Mutating a minibinder against a HAD family hydrolase

An exposed glutamate, on a loop just past a phenylalanine, marks the site on this HAD family hydrolase from Eubacteriales. Facing it is a three-helix minibinder of 63 residues.

Target: MKTVKLVIFDLDGTLVNTLEDLGVSTNYALKQYGYIEHPLENYRYFVGNGVYKLMERVLPEEVRSEKEIQRLKESFIQYYDTHLTDYTKPYDGIIELLHNLKDKGIKLAVATNKPHAQALRVVEACFEQGLIDRVEGQQDGKPHKPDPTVINELMAAYNVKNEEVLYVGDSDVDMQTAVNAKLRGIGVAWGFRGEEELLQSGAYAVIHEPFQLLQHITTK

Starting binder: EEEEEEEAEEGYGKITEERAERRASRRIQFYLRRSKSLKNPEARENLRQDFLRDMRDLFERYQ

Backbone model:
Amino acid sequence: MKTVKLVIFDLDGTLVNTLEDLGVSTNYALKQYGYIEHPLENYRYFVGNGVYKLMERVLPEEVRSEKEIQRLKESFIQYYDTHLTDYTKPYDGIIELLHNLKDKGIKLAVATNKPHAQALRVVEACFEQGLIDRVEGQQDGKPHKPDPTVINELMAAYNVKNEEVLYVGDSDVDMQTAVNAKLRGIGVAWGFRGEEELLQSGAYAVIHEPFQLLQHITTK
Amino acid sequence: EEEEEEEAEEGYGKITEERAERRASRRIQFYLRRSKSLKNPEARENLRQDFLRDMRDLFERYQ
Repeated sequence: MKTVKLVIFDLDGTLVNTLEDLGVSTNYALKQYGYIEHPLENYRYFVGNGVYKLMERVLPEEVRSEKEIQRLKESFIQYYDTHLTDYTKPYDGIIELLHNLKDKGIKLAVATNKPHAQALRVVEACFEQGLIDRVEGQQDGKPHKPDPTVINELMAAYNVKNEEVLYVGDSDVDMQTAVNAKLRGIGVAWGFRGEEELLQSGAYAVIHEPFQLLQHITTK
Repeated sequence: EEEEEEEAEEGYGKITEERAERRASRRIQFYLRRSKSLKNPEARENLRQDFLRDMRDLFERYQ
């Protein structure tokens, strides 16, 4: 029987609900240039593939040039950097889950397509110091998820085998990341996407409450 | 072996006094630090409500 030694979590839509802050900040940027804003609920389908892709997805198709995307991105970042965590907080049950995992000696890491500096600030704002062992946000020159590079680096850093790792996320990108890294991908139904998408994207299992992750920390 | 699968569906269970004291102290320290930096009134109220709920839940698990 193998016991999990490392759990790798996505951040947005998995550990923390960032939907409102992301949506408000993006709508602010859109408004600056006279573009149509989107209902906040729609942002659950725009996020997950990095800031550039978020900007691309929210722009009208006819104006999606590299220059316009970068212009919107700059405005978004200026606003978001000063409103990063106005509404962002952990999902119900997450804090207790993380403490329980830590009590079992399991290492906790974050892997996110969110820019690294922003990811660090979100984690600091939402979690006690030391609860999350390692945060890996997006860095220039490194590929985004679903490329498994960041996952492979984390596994090497903790000297763990694939069967000793769970990858936990809320979107198709996360499940594909787990598949690409040859890990069990646990989809979380409370996040930005739904159970059907998670299963279709290769989820090993889907859970509906954080405590249900405990079913998967020991394998037979 | 079947007990492990069923236990996970029922939640976390009780915790020791030592763990409860440590978690309570860490939650208080987090709340004080976060409330100092958080400016939005609605966000501050949400933080307060979350803190109160967390402490209630911790107390229930300790007993």

That glutamate is the target's E128, and its D86, D92, E96 and D103 add more negative charge. Every structure and binding change here comes from a prediction model, not from measurement. Each step mutates the baseline, the best design so far. Mutated residues belong to the binder, and the partners they touch belong to the target.

Step 1. What follows from E9->R/R26->Y? E9 has no steady partner, while R26 in helix 2 rests against E128.

Result: predicted affinity is lower, and the model cannot place the binder confidently. Tyrosine may suit the acidic loop less well than arginine, but either mutation could be responsible.

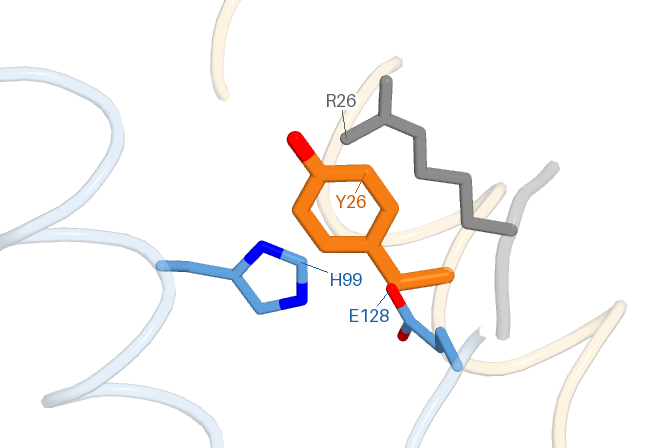
R26->Y, overlaid on the earlier pose near H99 and E128, with the old side chain gray, the new one orange and target residues blue. The close-ups each come from a single predicted structure, whose polar contacts are dashed; some don't hold up in repeat predictions, and the text doesn't count them.

Step 2. How does E5->D/N40->E fare? E5 makes no lasting contact, and N40, in a loop, grazes D86 and Y87.

Result: the pair is predicted to be harmless but brings no gain, so the baseline stays. E40 puts a like charge near D86, and R27 loses its salt bridge to E128, apparently at little cost.

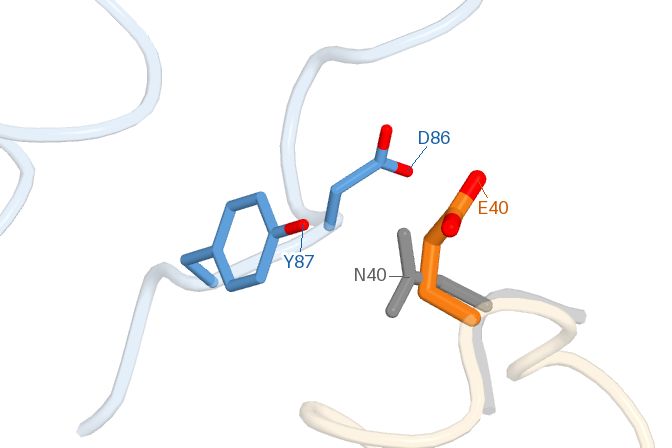
N40->E beside D86 and Y87.

Step 3. What about R23->A/R34->I, both in helix 2? R23 lies against H99 and forms salt bridges with E96 and D103. R34 hydrogen-bonds to T85 and to the backbones of T85 and A125.

Result: this is a far poorer predicted binder, with no reliable pose. Neither new side chain carries a charge or donates hydrogen bonds, which probably undoes those links.

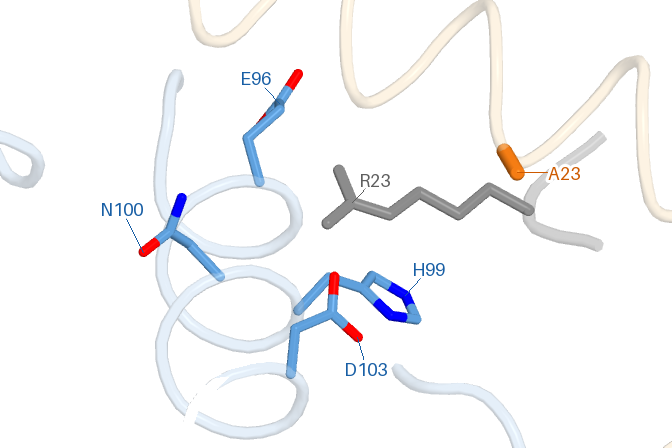
R23->A with E96, H99, N100 and D103.

Step 4. What if the same arginines, facing D103 and T85, become polar residues through R23->D/R34->N?

Result: the pair is predicted to be very damaging, and placement is again uncertain. Aspartate would face acidic neighbors, and asparagine may be too short to reach the backbone groups that R34 holds.

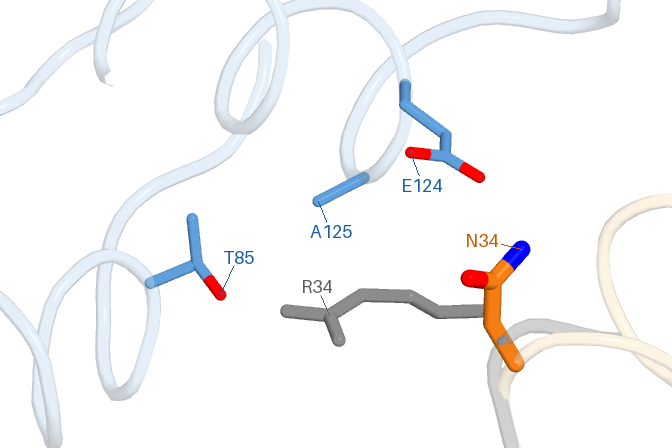
R34->N, overlaid on the earlier pose near T85, E124 and A125.

Step 5. Where does R23->I/D50->K lead? Besides R23, with its links to E96 and D103, it changes D50 in helix 3, which pairs with K89.

Result: it is expected to reduce affinity sharply, and no dependable pose emerges. Isoleucine cannot form salt bridges, and K50 would bring a positive charge toward K89, so both may contribute.

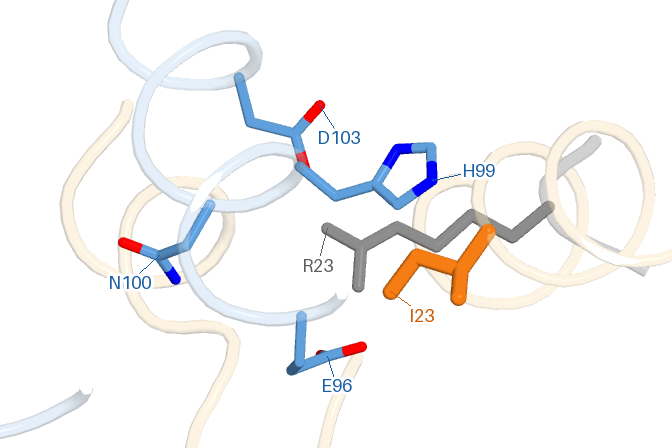
R23->I, overlaid on the earlier pose near E96, H99 and D103.

Step 6. What does A8->I/R27->L/A43->K do? A8 brushes L214 and Q215, R27 lies on I95 and pairs with E128, and A43 touches D86.

Result: the set is predicted to be harmful, leaving the pose unresolved. Leucine may be a poor match for E128, though the three effects cannot be separated.

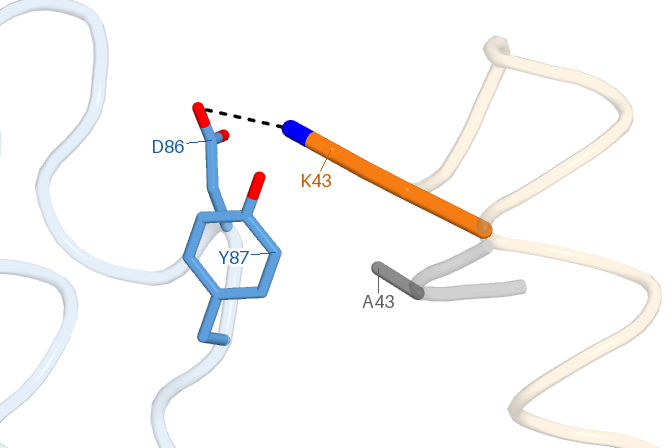
A43->K next to D86 and Y87.

Step 7. How about A8->F/Y12->A/D50->E? A8 barely reaches the target, and D50 pairs with K89. Y12 in helix 1 nestles among E96, L97, N100, F211 and L214, hydrogen-bonding to the F211 backbone.

Result: predicted affinity is lower, with no trustworthy pose. Losing the tyrosine ring is a plausible cause, since alanine cannot fill that space.

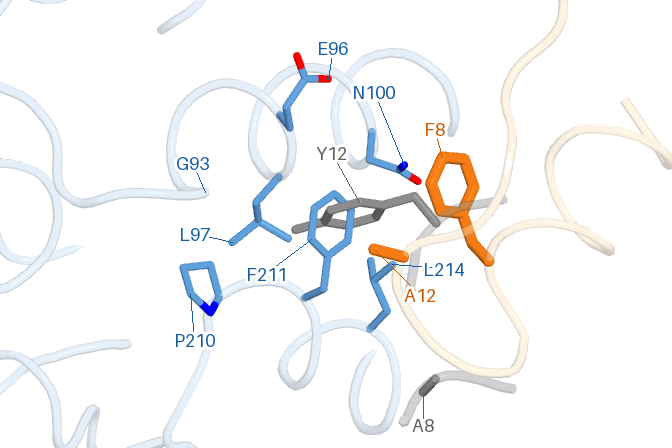
Y12->A and A8->F near E96, L97, F211 and L214.

Step 8. What comes of E1->K/R33->I/R61->M? E1 has no regular partner, R33 hydrogen-bonds to the backbones of E124 and F127, and R61 pairs with E96.

Result: the variant is a poorer predicted binder and cannot be positioned with confidence. Isoleucine has no donor for those backbone carbonyls, which may explain part of the loss.

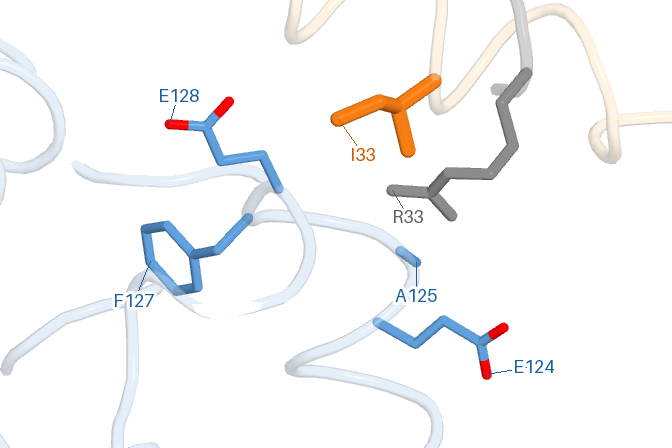
R33->I beside E124, A125, F127 and E128.

Step 9. What happens with A43->R/D57->R in helix 3? A43 rests on D86, and D57 has no stable contact.

Result: the pair is expected to enhance affinity greatly, and it becomes the baseline. R43 hydrogen-bonds to the D86 backbone and lies against D86 and Y87, while R57 forms a salt bridge with D92. Elsewhere, R61 gains a hydrogen bond to N100 and R23 lets go of E96. Long, positive side chains probably suit this acidic stretch, though neither mutation is tested alone.

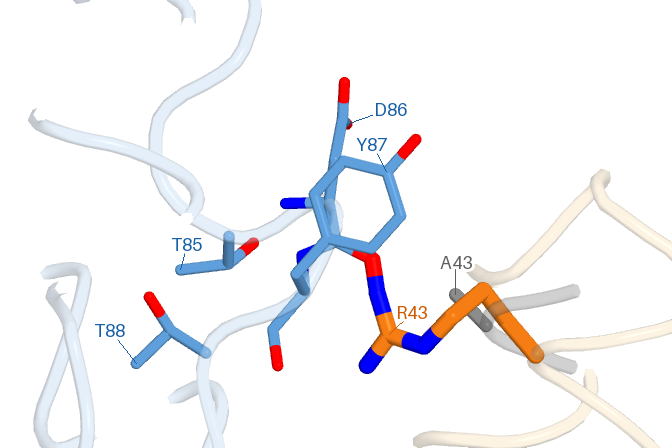
A43->R with T85, D86, Y87 and T88.

Step 10. How does the binder take F30->Y/R43->H? F30, in helix 2, covers A125, C126, F127 and E128, and R43 holds D86.

Result: predicted affinity is much lower. The pose shifts, with Y30 now against P90, I95 and C126, and Y12 loses contact with E96 and L97. H43 hydrogen-bonds to Y87 instead of the D86 backbone. The added hydroxyl may not fit the phenylalanine's seat, and histidine lacks arginine's reach and dependable charge.

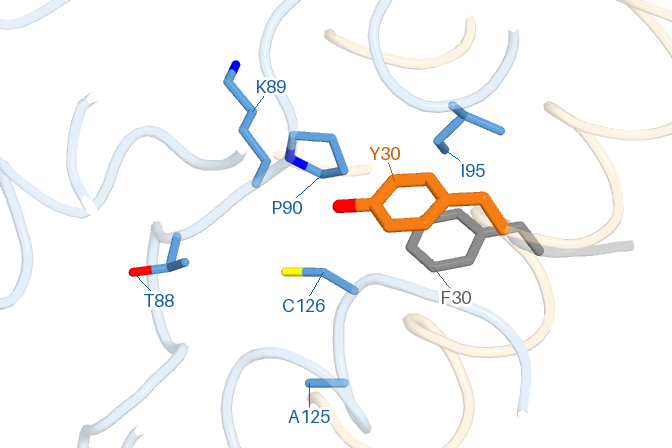
F30->Y near P90, I95 and C126, with the old binder overlaid on the new pose.

Step 11. And E4->Y/A8->R/F30->I? E4 skims K104 and T218, A8 skims L214 and Q215, and F30 sits on the stretch from A125 to E128.

Result: the set is predicted to be severely damaging, and the pose is uncertain. Branched isoleucine may not replace a flat ring, although the two bulky additions could also interfere.

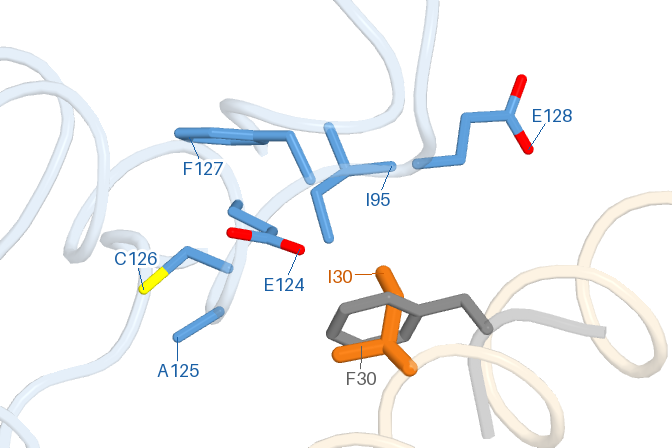
F30->I with I95, A125, C126, F127 and E128.

Step 12. What is the effect of R19->Q/R27->L in helix 2? R19 forms a salt bridge with D103, and R27 with E128.

Result: this is a much poorer predicted binder, lacking a credible pose. Both salt bridges become impossible, and leucine offers E128 nothing polar in return.

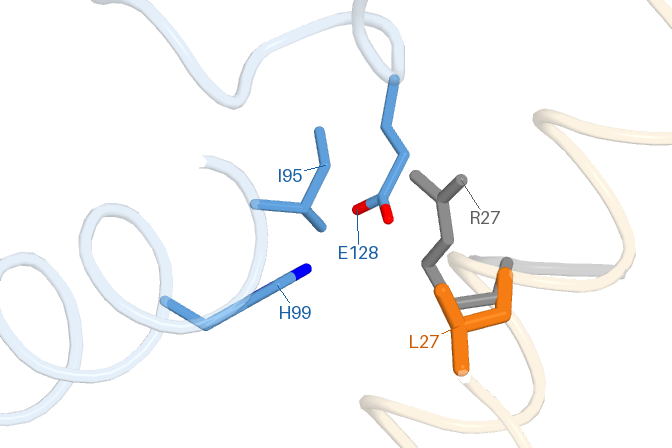
R27->L, overlaid on the earlier pose near I95, H99 and E128.

Step 13. What about the combination R19->Q/R61->M? R19 pairs with D103, while R61 in helix 3 pairs with E96 and hydrogen-bonds to N100.

Result: it is predicted to be helpful and becomes the baseline. Q19 keeps hold of D103 through a hydrogen bond, and M61 only grazes E96. Y12 gains a bond to the G93 backbone, but R53 loses its bridge to D92. These contacts do not clearly explain the gain. In hindsight, R27->L looks the likelier problem in step 12.

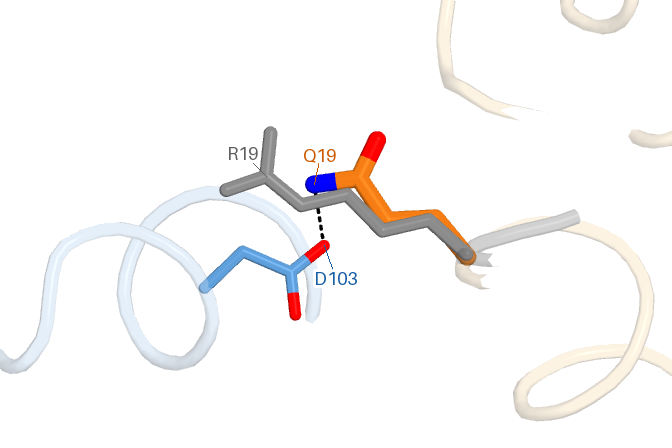
R19->Q facing D103.

Step 14. How does G11->K/R26->N/R48->K turn out? G11 brushes F211, and R48 has no steady partner. In this baseline, R26 pairs with E128 and hydrogen-bonds to the Q129 backbone.

Result: predicted affinity is higher, and all three mutations are carried forward. N26 still rests on E128, K11 lightly touches E209 and F211, and K48 stays free. R33 gains packing on E124, while Y12 loses L97 and its bond to G93. The source of the gain is unclear, but position 26 seems not to need a charge.

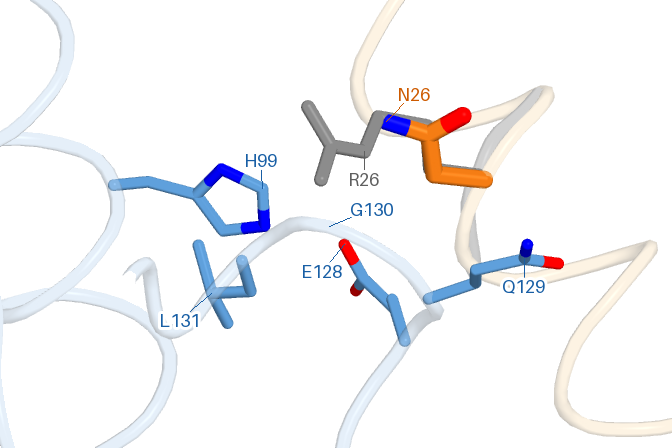
R26->N near H99, E128 and Q129.

Step 15. What does K11->F/R34->Q bring? K11 is barely in touch with E209 and F211, and R34 hydrogen-bonds to T85 and the A125 backbone.

Result: the pair is predicted to be very harmful. F11 does settle against F211, but Q34 keeps only packing on A125, and R33 loses its bond to the F127 backbone. The lost hydrogen bonds probably outweigh the new aromatic contact.

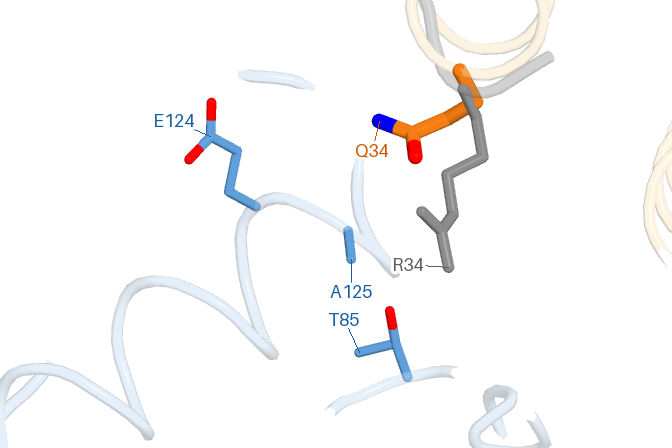
R34->Q with T85, E124 and A125.

Step 16. Where does Y12->W/R23->H/F30->Y leave the binder? Y12 now lies on G93, E96 and F211, R23 touches H99 and pairs with D103, and F30 covers A125 to E128.

Result: it is expected to reduce affinity greatly, with no convincing pose. Larger rings may crowd both aromatic seats, and histidine is unlikely to keep the salt bridge. Any of the three could be responsible.

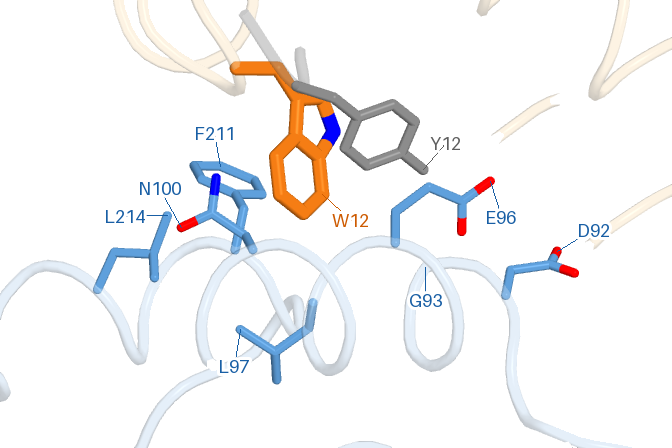
Y12->W among G93, E96, L97 and F211.

Step 17. What follows from N26->L/R27->Q? Both residues rest on E128, and R27 also pairs with it and touches I95.

Result: the variant is a poorer predicted binder. L26 still lies on E128, while Q27 barely reaches I95, H99 and E128. Either the nonpolar leucine beside an acid or the lost salt bridge might account for it.

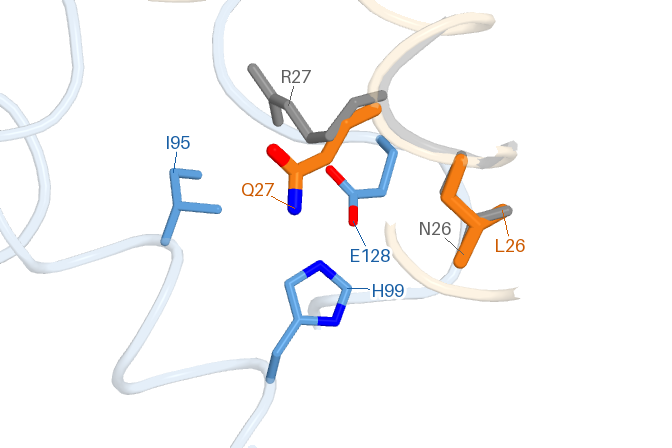
N26->L and R27->Q near I95, H99 and E128.

Step 18. And A8->V/R27->Q? A8 now has no lasting contact, and R27 holds I95 and E128.

Result: the pair is predicted to be tolerated, with little change, and the baseline stays. V8 remains free, and Q27 again only grazes the target. The salt bridge thus appears dispensable, pointing to N26->L as the likelier cost in step 17.

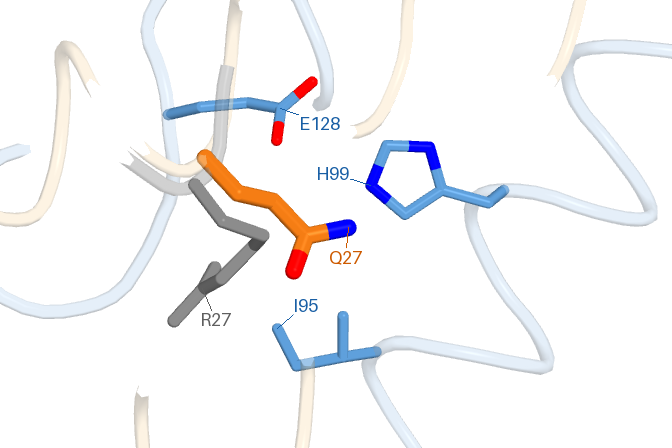
R27->Q beside I95, H99 and E128.

The best design overall comes from step 14 and is a far better predicted binder than the start, with a confidently modelled interface. It carries G11->K/R19->Q/R26->N/A43->R/R48->K/D57->R/R61->M.

Final binder: EEEEEEEAEEKYGKITEEQAERRASNRIQFYLRRSKSLKNPERRENLKQDFLRDMRRLFEMYQ

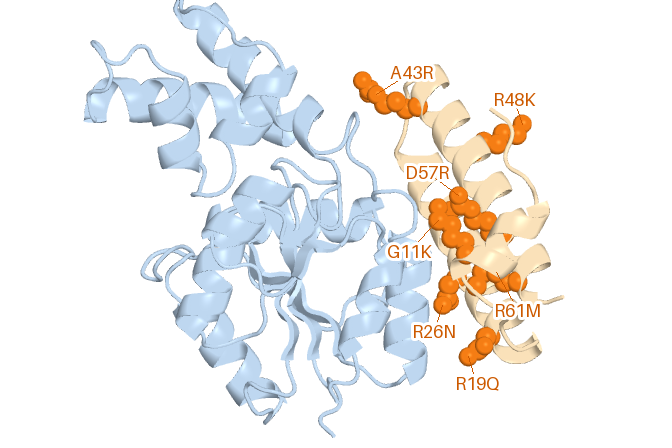
The final complex, with the target pale blue, the binder pale orange and side chains that differ from the start as orange spheres.

What does this target want? The predictions favor two aromatic anchors surrounded by long, polar side chains, with the caution that mutations were always tested in groups. The binder's Y12 sits against the target's G93, E96 and F211, and its F30 covers A125 to E128. Arginine is favored at binder position 23 for D103, at 33 and 34 for backbone groups around T85 and E124 to F127, at 43 for D86, and at 57 for D92 and E96. An aspartate at 50 complements the target's K89.

Positive charge is not needed everywhere: the predictions accept glutamine at 19 and 27, asparagine at 26 and methionine at 61. They argue against resizing either aromatic anchor, shortening the arginines at 23, 33, 34 or 43, and placing leucine at 26 or 27 beside E128.